Nanobody replacements on a helical face of a SiaC family protein

The nanobody covers a mostly helical surface, part hydrophobic and part charged, on a SiaC family regulatory phosphoprotein domain-containing protein from Marinoscillum. All structures and binding outcomes described here come from computational prediction, not measurement.

Target sequence: MNLITNPKHEKDEKLFSIKFVEPHNLLIIKGWSITPELNTYYQATREGIIRHLTINKGLTIYFSYELLHSVTTRFLYNIVQILNQFHVLGKRVKIYWVIDQYNEQLIELGTELKALSHFSFDLSLPSTTLSSLLD

Starting nanobody: QVQLQESGGGLVQAGGSLRLSCKASGITLSDLILTWYRQAPGKERELVALIFGGYPGQTVDSVKGRFTISRDNVQNTVYLEMNNLKPEDTAVYYCNANDYYYGVNYWGQGTQVTVSS

Here is the predicted structure of the unmutated complex.
């Protein structure tokens, strides 16, 4: 499922996208803007993660945020909790927390989420790999 | 308000069986993540089993093949069937319902399971 938000209601050309690549056990979330539908997208994504991990052996998730909203923060803490449950059940879960440019708030949040995670959680600087996966 | 009530615990000899029930009121269990946890004396609470949607339930390795989680949406109840019980299964068992739509977790008060040798 690919969700791309139109930036008509924003001052910039940024996209918010969620790309679920089930055959590769891969989820990519890239977000730069706040949209009225954000909570709806997160609820669908959460359900998709739970469904995927119920029937598959693992999931790798890339998060690449430029802007944080309270809805996004709440989603991330909730997801880490759910992923810890699946990790205990033997599922192979991994998060890449990708920071494109220095951002203290993103580093702080990523560090807090990593501390709460019982599975592999990597904070990493940007690379060309994320751009090729979003296509 | 929302309540989860566990029942079916008790004293059983090793090799025996028990069926735990967790009945919900004030919330419908369908479409929630349903789990059983247990806490032995002096230990942290640990996940035992999870069920979601119409998919088969899952259990941790230590109870695989012995425990089965299931649910009855009509009775609004989740079950844990425990067979071939061992003394190390002795714990207070808690049910949990995760309403991931609202990000809320509900907990029961627990039921004691004691397995004697």
């Amino acid at each position: 499922m690919n969700l791309i938000t139109n930036p008509k209601h924003e001052k910039d050309e940024k996209l918010f996208s969620i790309k679920f690549v089930e055959p590769h056990n891969l989820l990519i979330i890239k977000g730069w803007s706040i949209t009225p539908e954000l909570n709806t997208y997160y609820q669908a994504t959460r359900e998709g993660i739970i469904r995927h991990l119920t029937i598959n052996k693992g999931l790798t998730i890339y998060f690449s945020y430029e802007l944080l909203h309270s809805v996004t923060t709440r989603f991330l803490y909730n997801i880490v909790q759910i992923l810890n449950q699946f990790h205990v059940l033997g599922k192979r879960v991994k998060i890449y927390w990708v920071i494109d440019q220095y951002n203290e708030q993103l580093i702080e949040l990523g560090t807090e989420l990593k501390a709460l995670s019982h599975f592999s959680f990597d904070l990493s600087l940007p690379s060309t790999t994320l751009s090729s996966l979003l296509d | 308000q929302v309540q989860l009530q566990e029942s079916g615990g008790g004293l059983v000899q090793a090799g025996g069986s028990l069926r735990l029930s967790c009945k919900a009121s004030g919330i419908t269990l369908s479409d929630l993540i349903l789990t059983w946890y247990r806490q032995a004396p002096g230990k942290e609470r640990e996940l035992v089993a999870l069920i979601f949607g119409g998919y088969p339930g899952q259990t941790v390795d230590s109870v695989k093949g012995r425990f089965t989680i299931s649910r009855d949406n009509v009775q609004n109840t989740v079950y844990l069937e425990m067979n071939n019980l061992k003394p190390e299964d002795t714990a207070v068992y808690y049910c949990n319902a995760n309403d991931y739509y609202y990000g809320v977790n509900y907990w029961g008060q627990g039921t004691q399971v004691t397995v004697s040798s």

Numbering is sequential along each chain and follows no antibody scheme. Residues belong to the nanobody unless marked as the target's. Each design modifies the parent sequence, meaning the best one so far.

Q: I33 in CDR1 rests against target I50 and I82. What does I33L do?

A: Predicted binding is essentially unchanged, and the parent sequence stays. Leucine reaches the same two residues, although Q58 loses a hydrogen bond to target K91. Either aliphatic isomer seems to suit this hydrophobic spot.

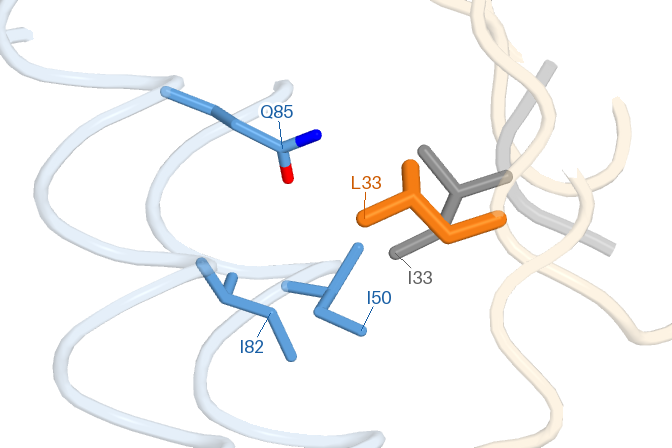
I33L beside target I50, I82 and Q85, with the old side chain gray, the new one orange and target residues blue. Dashes in these pictures mark polar contacts in a single prediction; the discussion ignores those that don't recur across predictions.

Q: Y55 in CDR2 lies against target R51, T54 and I55. How does Y55V fare?

A: It ranks far lower, and the nanobody cannot be placed reliably. In this sequence, the broad tyrosine ring may supply contact that a short valine cannot.

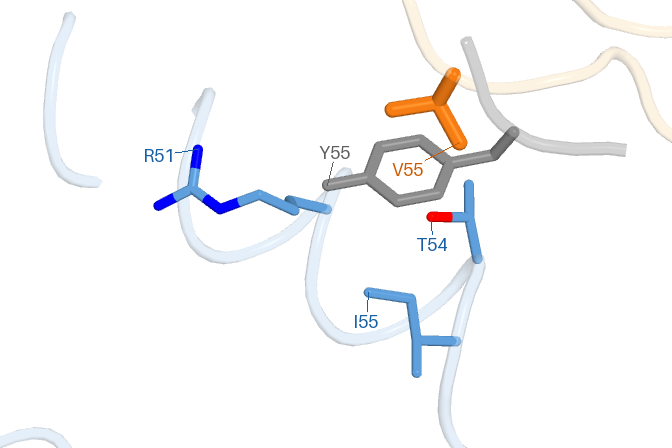
Y55V with target R51, T54 and I55.

Q: Next to Y55, P56 has no stable target contact, while N105 in CDR3 grazes target Q81. What follows from Y55I+P56R+N105S?

A: Predicted binding is greatly reduced. No dependable pose emerges, and the effects of losing the ring, freeing the proline backbone and changing CDR3 cannot be separated.

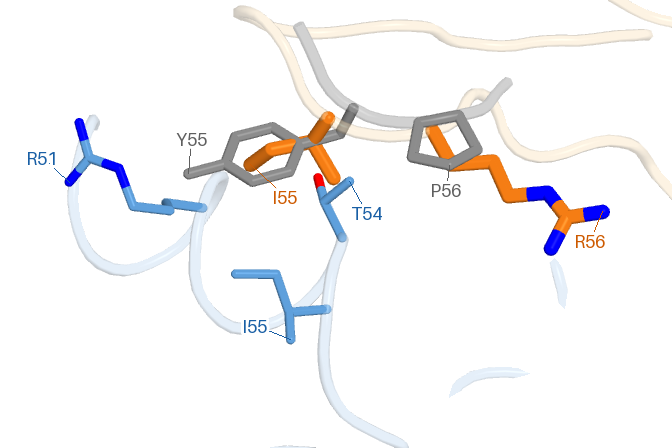
Y55I+P56R near target R51, T54 and I55.

Q: T35 in CDR1 only brushes target Q85. What happens with T35D?

A: The design is far inferior by the score, and its placement is uncertain. One possible cause is the cost of partly burying a carboxylate without a positive partner.

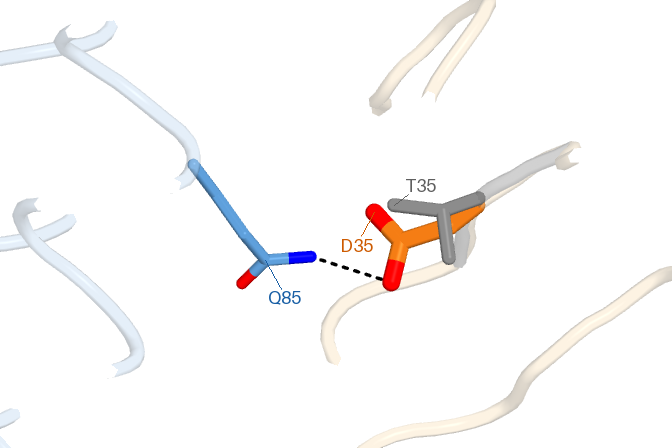
T35D beside target Q85.

Q: G103 in CDR3 makes marginal contact with target N78. What does G103E do?

A: Predicted affinity is much higher, and this becomes the parent sequence. Glutamate forms salt bridges with target R46 and R74 and lies against target R74 and N78. Framework L47 also gains contact with target V88. Pairing one acid with two arginines probably accounts for the gain.

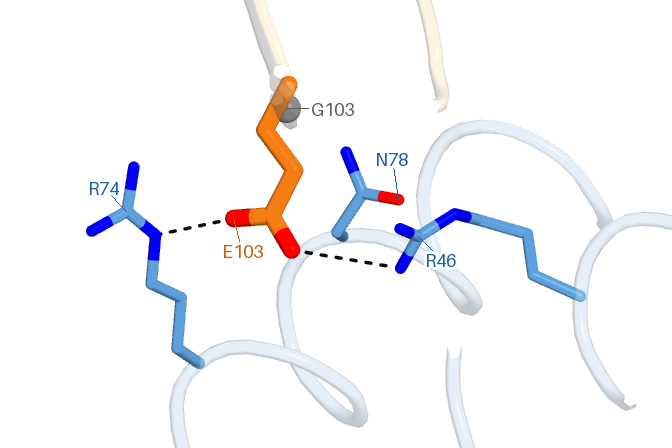
G103E with target R46, R74 and N78.

Q: E103 now bridges target R46 and R74. How does E103D compare?

A: It ranks far lower, with no trustworthy pose, so glutamate stays. Aspartate has the same charge but is one methylene shorter, suggesting that the acid needs enough reach to meet the arginines.

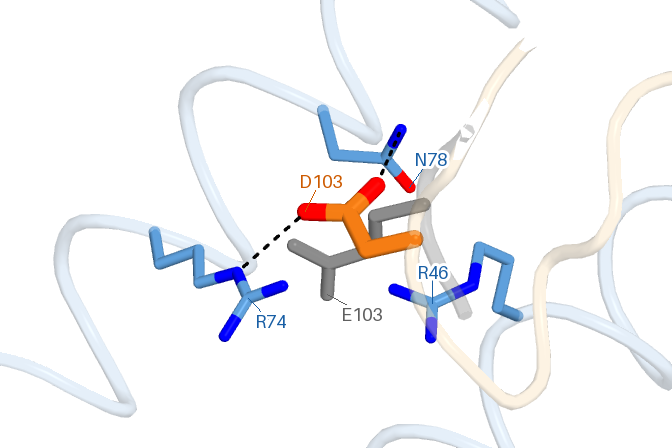
E103D with target R46, R74 and N78.

Q: Q58 in CDR2 touches target L89. What comes of Q58L?

A: Predicted binding is improved, and Q58L joins G103E in the parent sequence. Leucine contacts target F86, L89 and K91. A nonpolar side chain plausibly suits this patch, where even lysine offers a hydrocarbon stem.

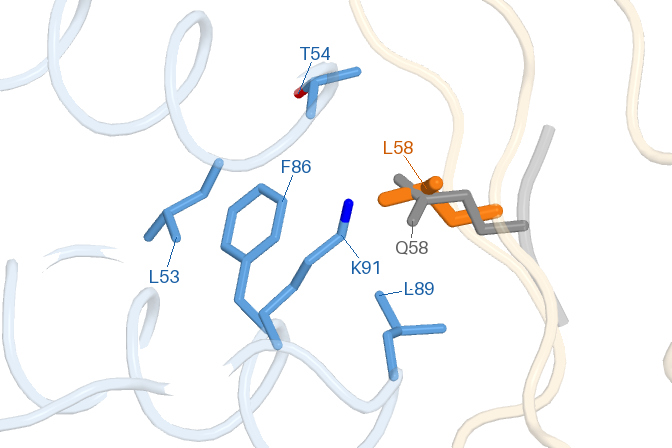
Q58L among target L53, T54, F86, L89 and K91.

Q: Y55 hydrogen bonds to target R51, L58 covers the patch around target F86, and E103 pairs with target R46 and R74. What is the effect of Y55L+L58N+E103G?

A: Predicted affinity is much lower. L55 keeps the tyrosine's neighbours but loses its hydrogen bond. N58 leaves target F86 and hydrogen bonds to target K91 and the backbone of target T54, while G103 forfeits both salt bridges. Elsewhere, F52 gains contact with target E47, and Y101 loses its backbone hydrogen bond to target Q43. The missing salt bridges are a likely cause, though this design does not isolate them.

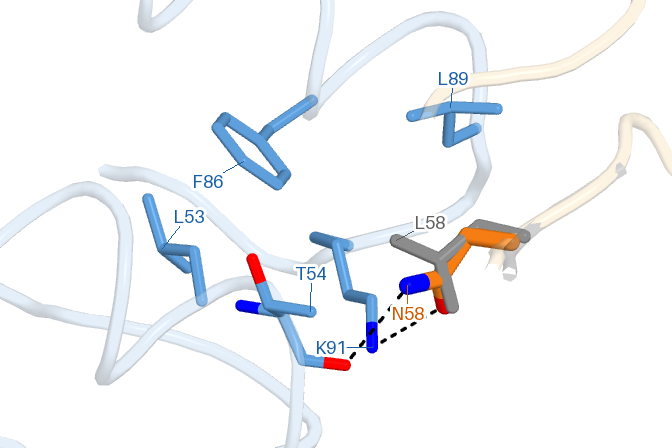
L58N among target L53, T54, F86, L89 and K91.

Q: Y55 and L58 contact the target around its I55 and L89, and Y101 in CDR3 meets target Q43. How does Y55V+L58V+Y101S rank?

A: It ranks far lower and has no reliable bound arrangement. Shrinking three contacting side chains together may remove too much surface, but no single replacement can be blamed.

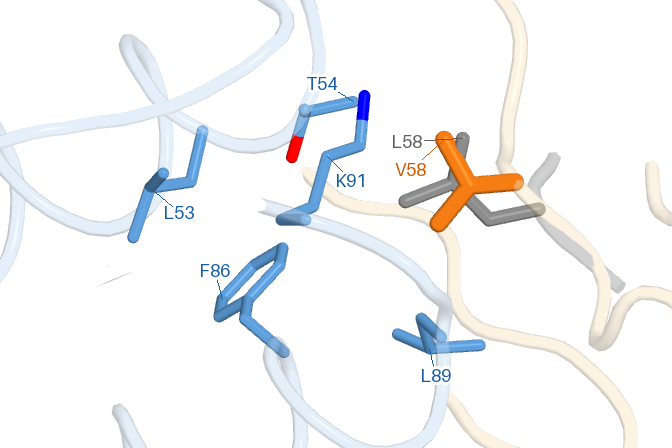
L58V among target L53, T54, F86, L89 and K91.

Q: Y101 leans on target Q43 and also hydrogen bonds to it through its own backbone. What does Y101R change?

A: Predicted binding is about the same, and the parent sequence keeps tyrosine. Arginine retains the backbone bond without the packing, which suggests that the ring contributes little.

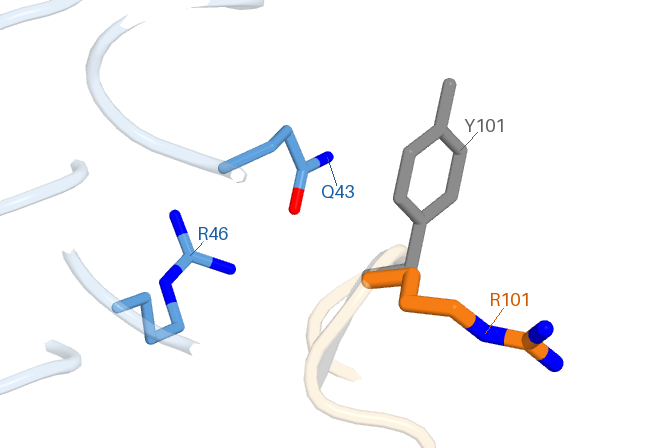
Y101R near target Q43 and R46.

Q: Starting from those same contacts with target Q43, what does Y101Q do?

A: The design ranks about level with the parent sequence and is not carried forward. Glutamine touches target Q43 and hydrogen bonds to that residue's backbone. The position appears to tolerate quite different side chains.

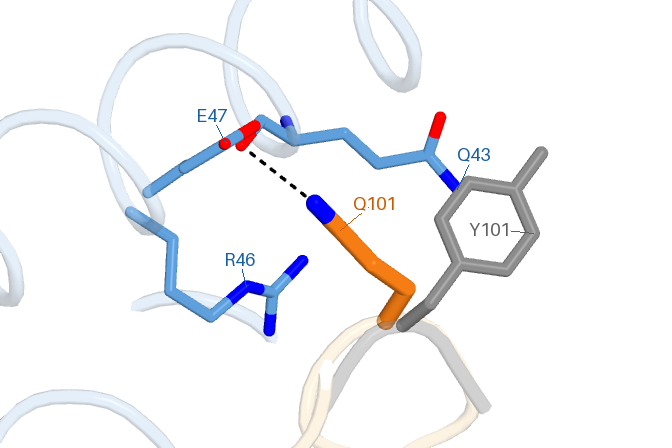
Y101Q near target Q43, R46 and E47.

Q: I33 still sits against target I50 and I82. How does I33Y fare?

A: It is far inferior by the score. Tyrosine keeps both contacts and adds packing and a hydrogen bond with target Q85, while E103 trades packing against target N78 for target R46. These contacts do not explain the drop, though the bulky ring may shift how the nanobody sits.

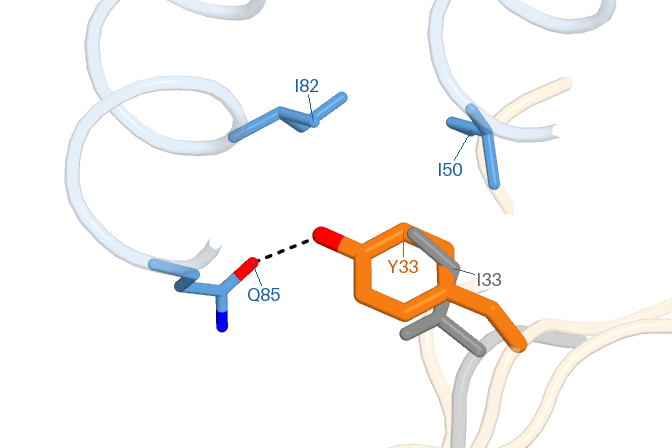
I33Y beside target I50, I82 and Q85.

Q: E103 engages target R46, R74 and N78. What happens with E103G alone?

A: Predicted binding is sharply reduced. Glycine merely skims target N78, and both salt bridges vanish. This supports their importance and shows that E103G can produce a large loss without Y55L+L58N.

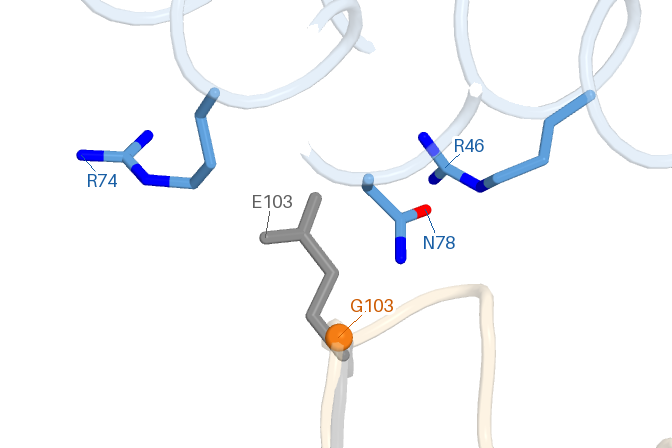
E103G with target R46, R74 and N78.

Q: Y100 in CDR3 spreads over target R46, E47 and I50, and its backbone hydrogen bonds to that arginine. What does Y100D do?

A: Predicted affinity is much lower. Aspartate gains a salt bridge with target R46 but loses the backbone bond and the contacts with target E47 and I50. I33 also parts from target I82, and E103 from target N78. An extra charge pair apparently cannot replace the ring's broad coverage.

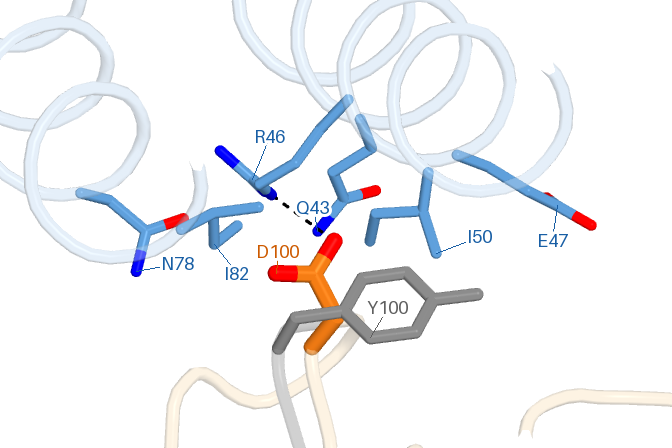
Y100D with target residues including R46, E47 and I50.

Q: I33 touches target I50 and I82, F52 in CDR2 touches target I50 and R51, and Y55 touches target R51, T54 and I55. What results from I33L+F52H+Y55V?

A: The design is superior by the score, and all three replacements enter the parent sequence. L33 and H52 each contact just target I50, V55 contacts target I55, and Y100 gains a hydrogen bond to target E47. The replaced residues touch less of the target, so their contacts do not explain the gain, and none earns individual credit. Since Y55V alone ranks far lower in the starting nanobody, its effect seems to depend on the surrounding sequence.

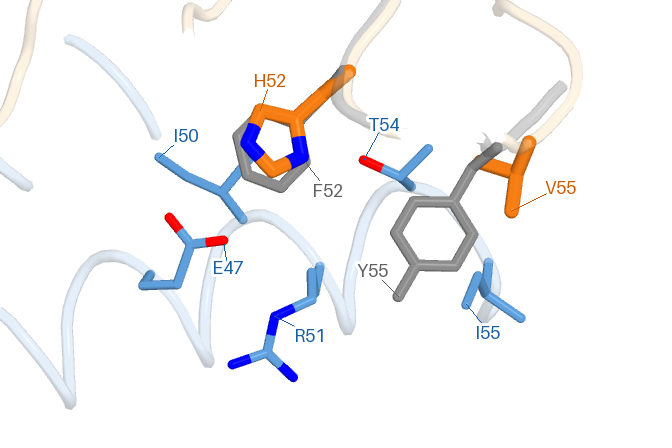
F52H+Y55V with target E47, I50, R51, T54 and I55.

Q: L33 now rests on target I50. How does L33F compare?

A: It ranks far lower, and no convincing complex is predicted. Together with I33Y, this suggests that the site has room for an aliphatic side chain but accommodates an aromatic ring poorly.

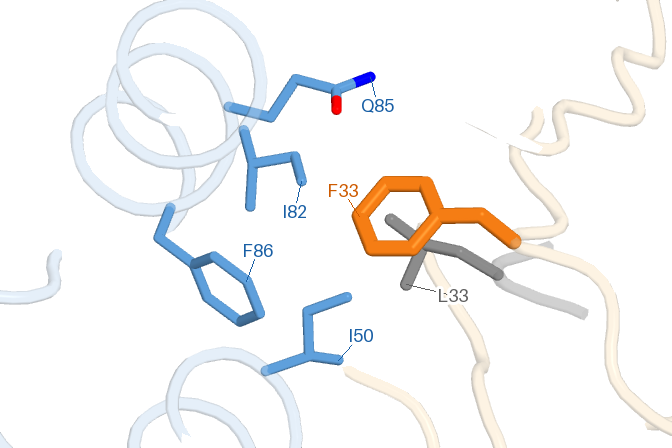
L33F near target I50, I82, Q85 and F86.

Q: L50 in CDR2 nestles against target F86 and L89. What is the effect of L50Y?

A: Predicted binding is greatly reduced, so leucine stays. Tyrosine keeps both contacts and reaches target T54, forming a hydrogen bond. However, L47 loses target V88, L58 loses target F86, and Y100 loses its hydrogen bond to target E47. The larger ring probably pushes other parts of the interface out of position.

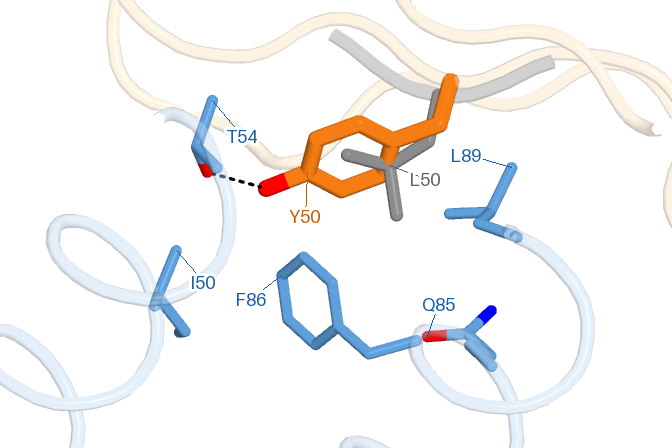
L50Y among target I50, T54, Q85, F86 and L89.

The best design overall carries I33L+F52H+Y55V+Q58L+G103E and ranks far higher than the starting nanobody, with a confidently predicted interface.

Final sequence: QVQLQESGGGLVQAGGSLRLSCKASGITLSDLLLTWYRQAPGKERELVALIHGGVPGLTVDSVKGRFTISRDNVQNTVYLEMNNLKPEDTAVYYCNANDYYYEVNYWGQGTQVTVSS

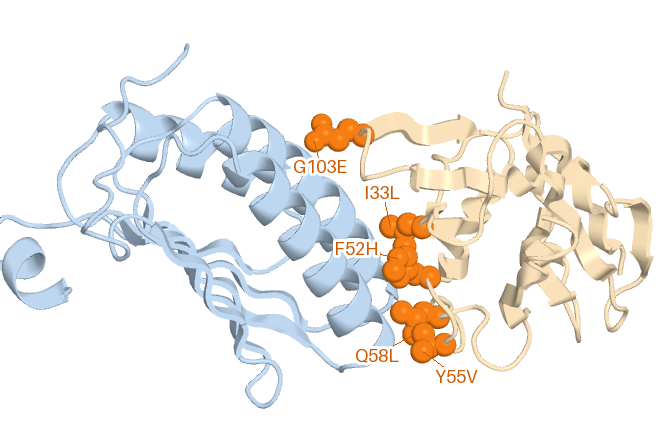
The final complex, with the target pale blue, the nanobody pale orange and side chains that differ from the start as orange spheres.

Against this target, the predictions most clearly favor glutamate at nanobody position 103, long enough to reach target R46 and R74, and tyrosine at 100, covering target R46, E47 and I50. They also favor leucines at 50 and 58 against the hydrophobic patch around target F86 and L89. Framework Y37, L47 and V60 add contacts along target Q85, V88 and L89, though no replacement tests them.

Position 33 suits leucine or isoleucine, and 101 accepts tyrosine, arginine or glutamine. Valine at 55 is favored only alongside L33 and H52, in a sequence already carrying L58 and E103. The predictions argue against aromatic rings at 33, tyrosine at 50, glycine at 103, and aspartate at 35, 100 or 103. A new hydrogen bond or salt bridge appears to be a poor trade here when it costs the surrounding packing.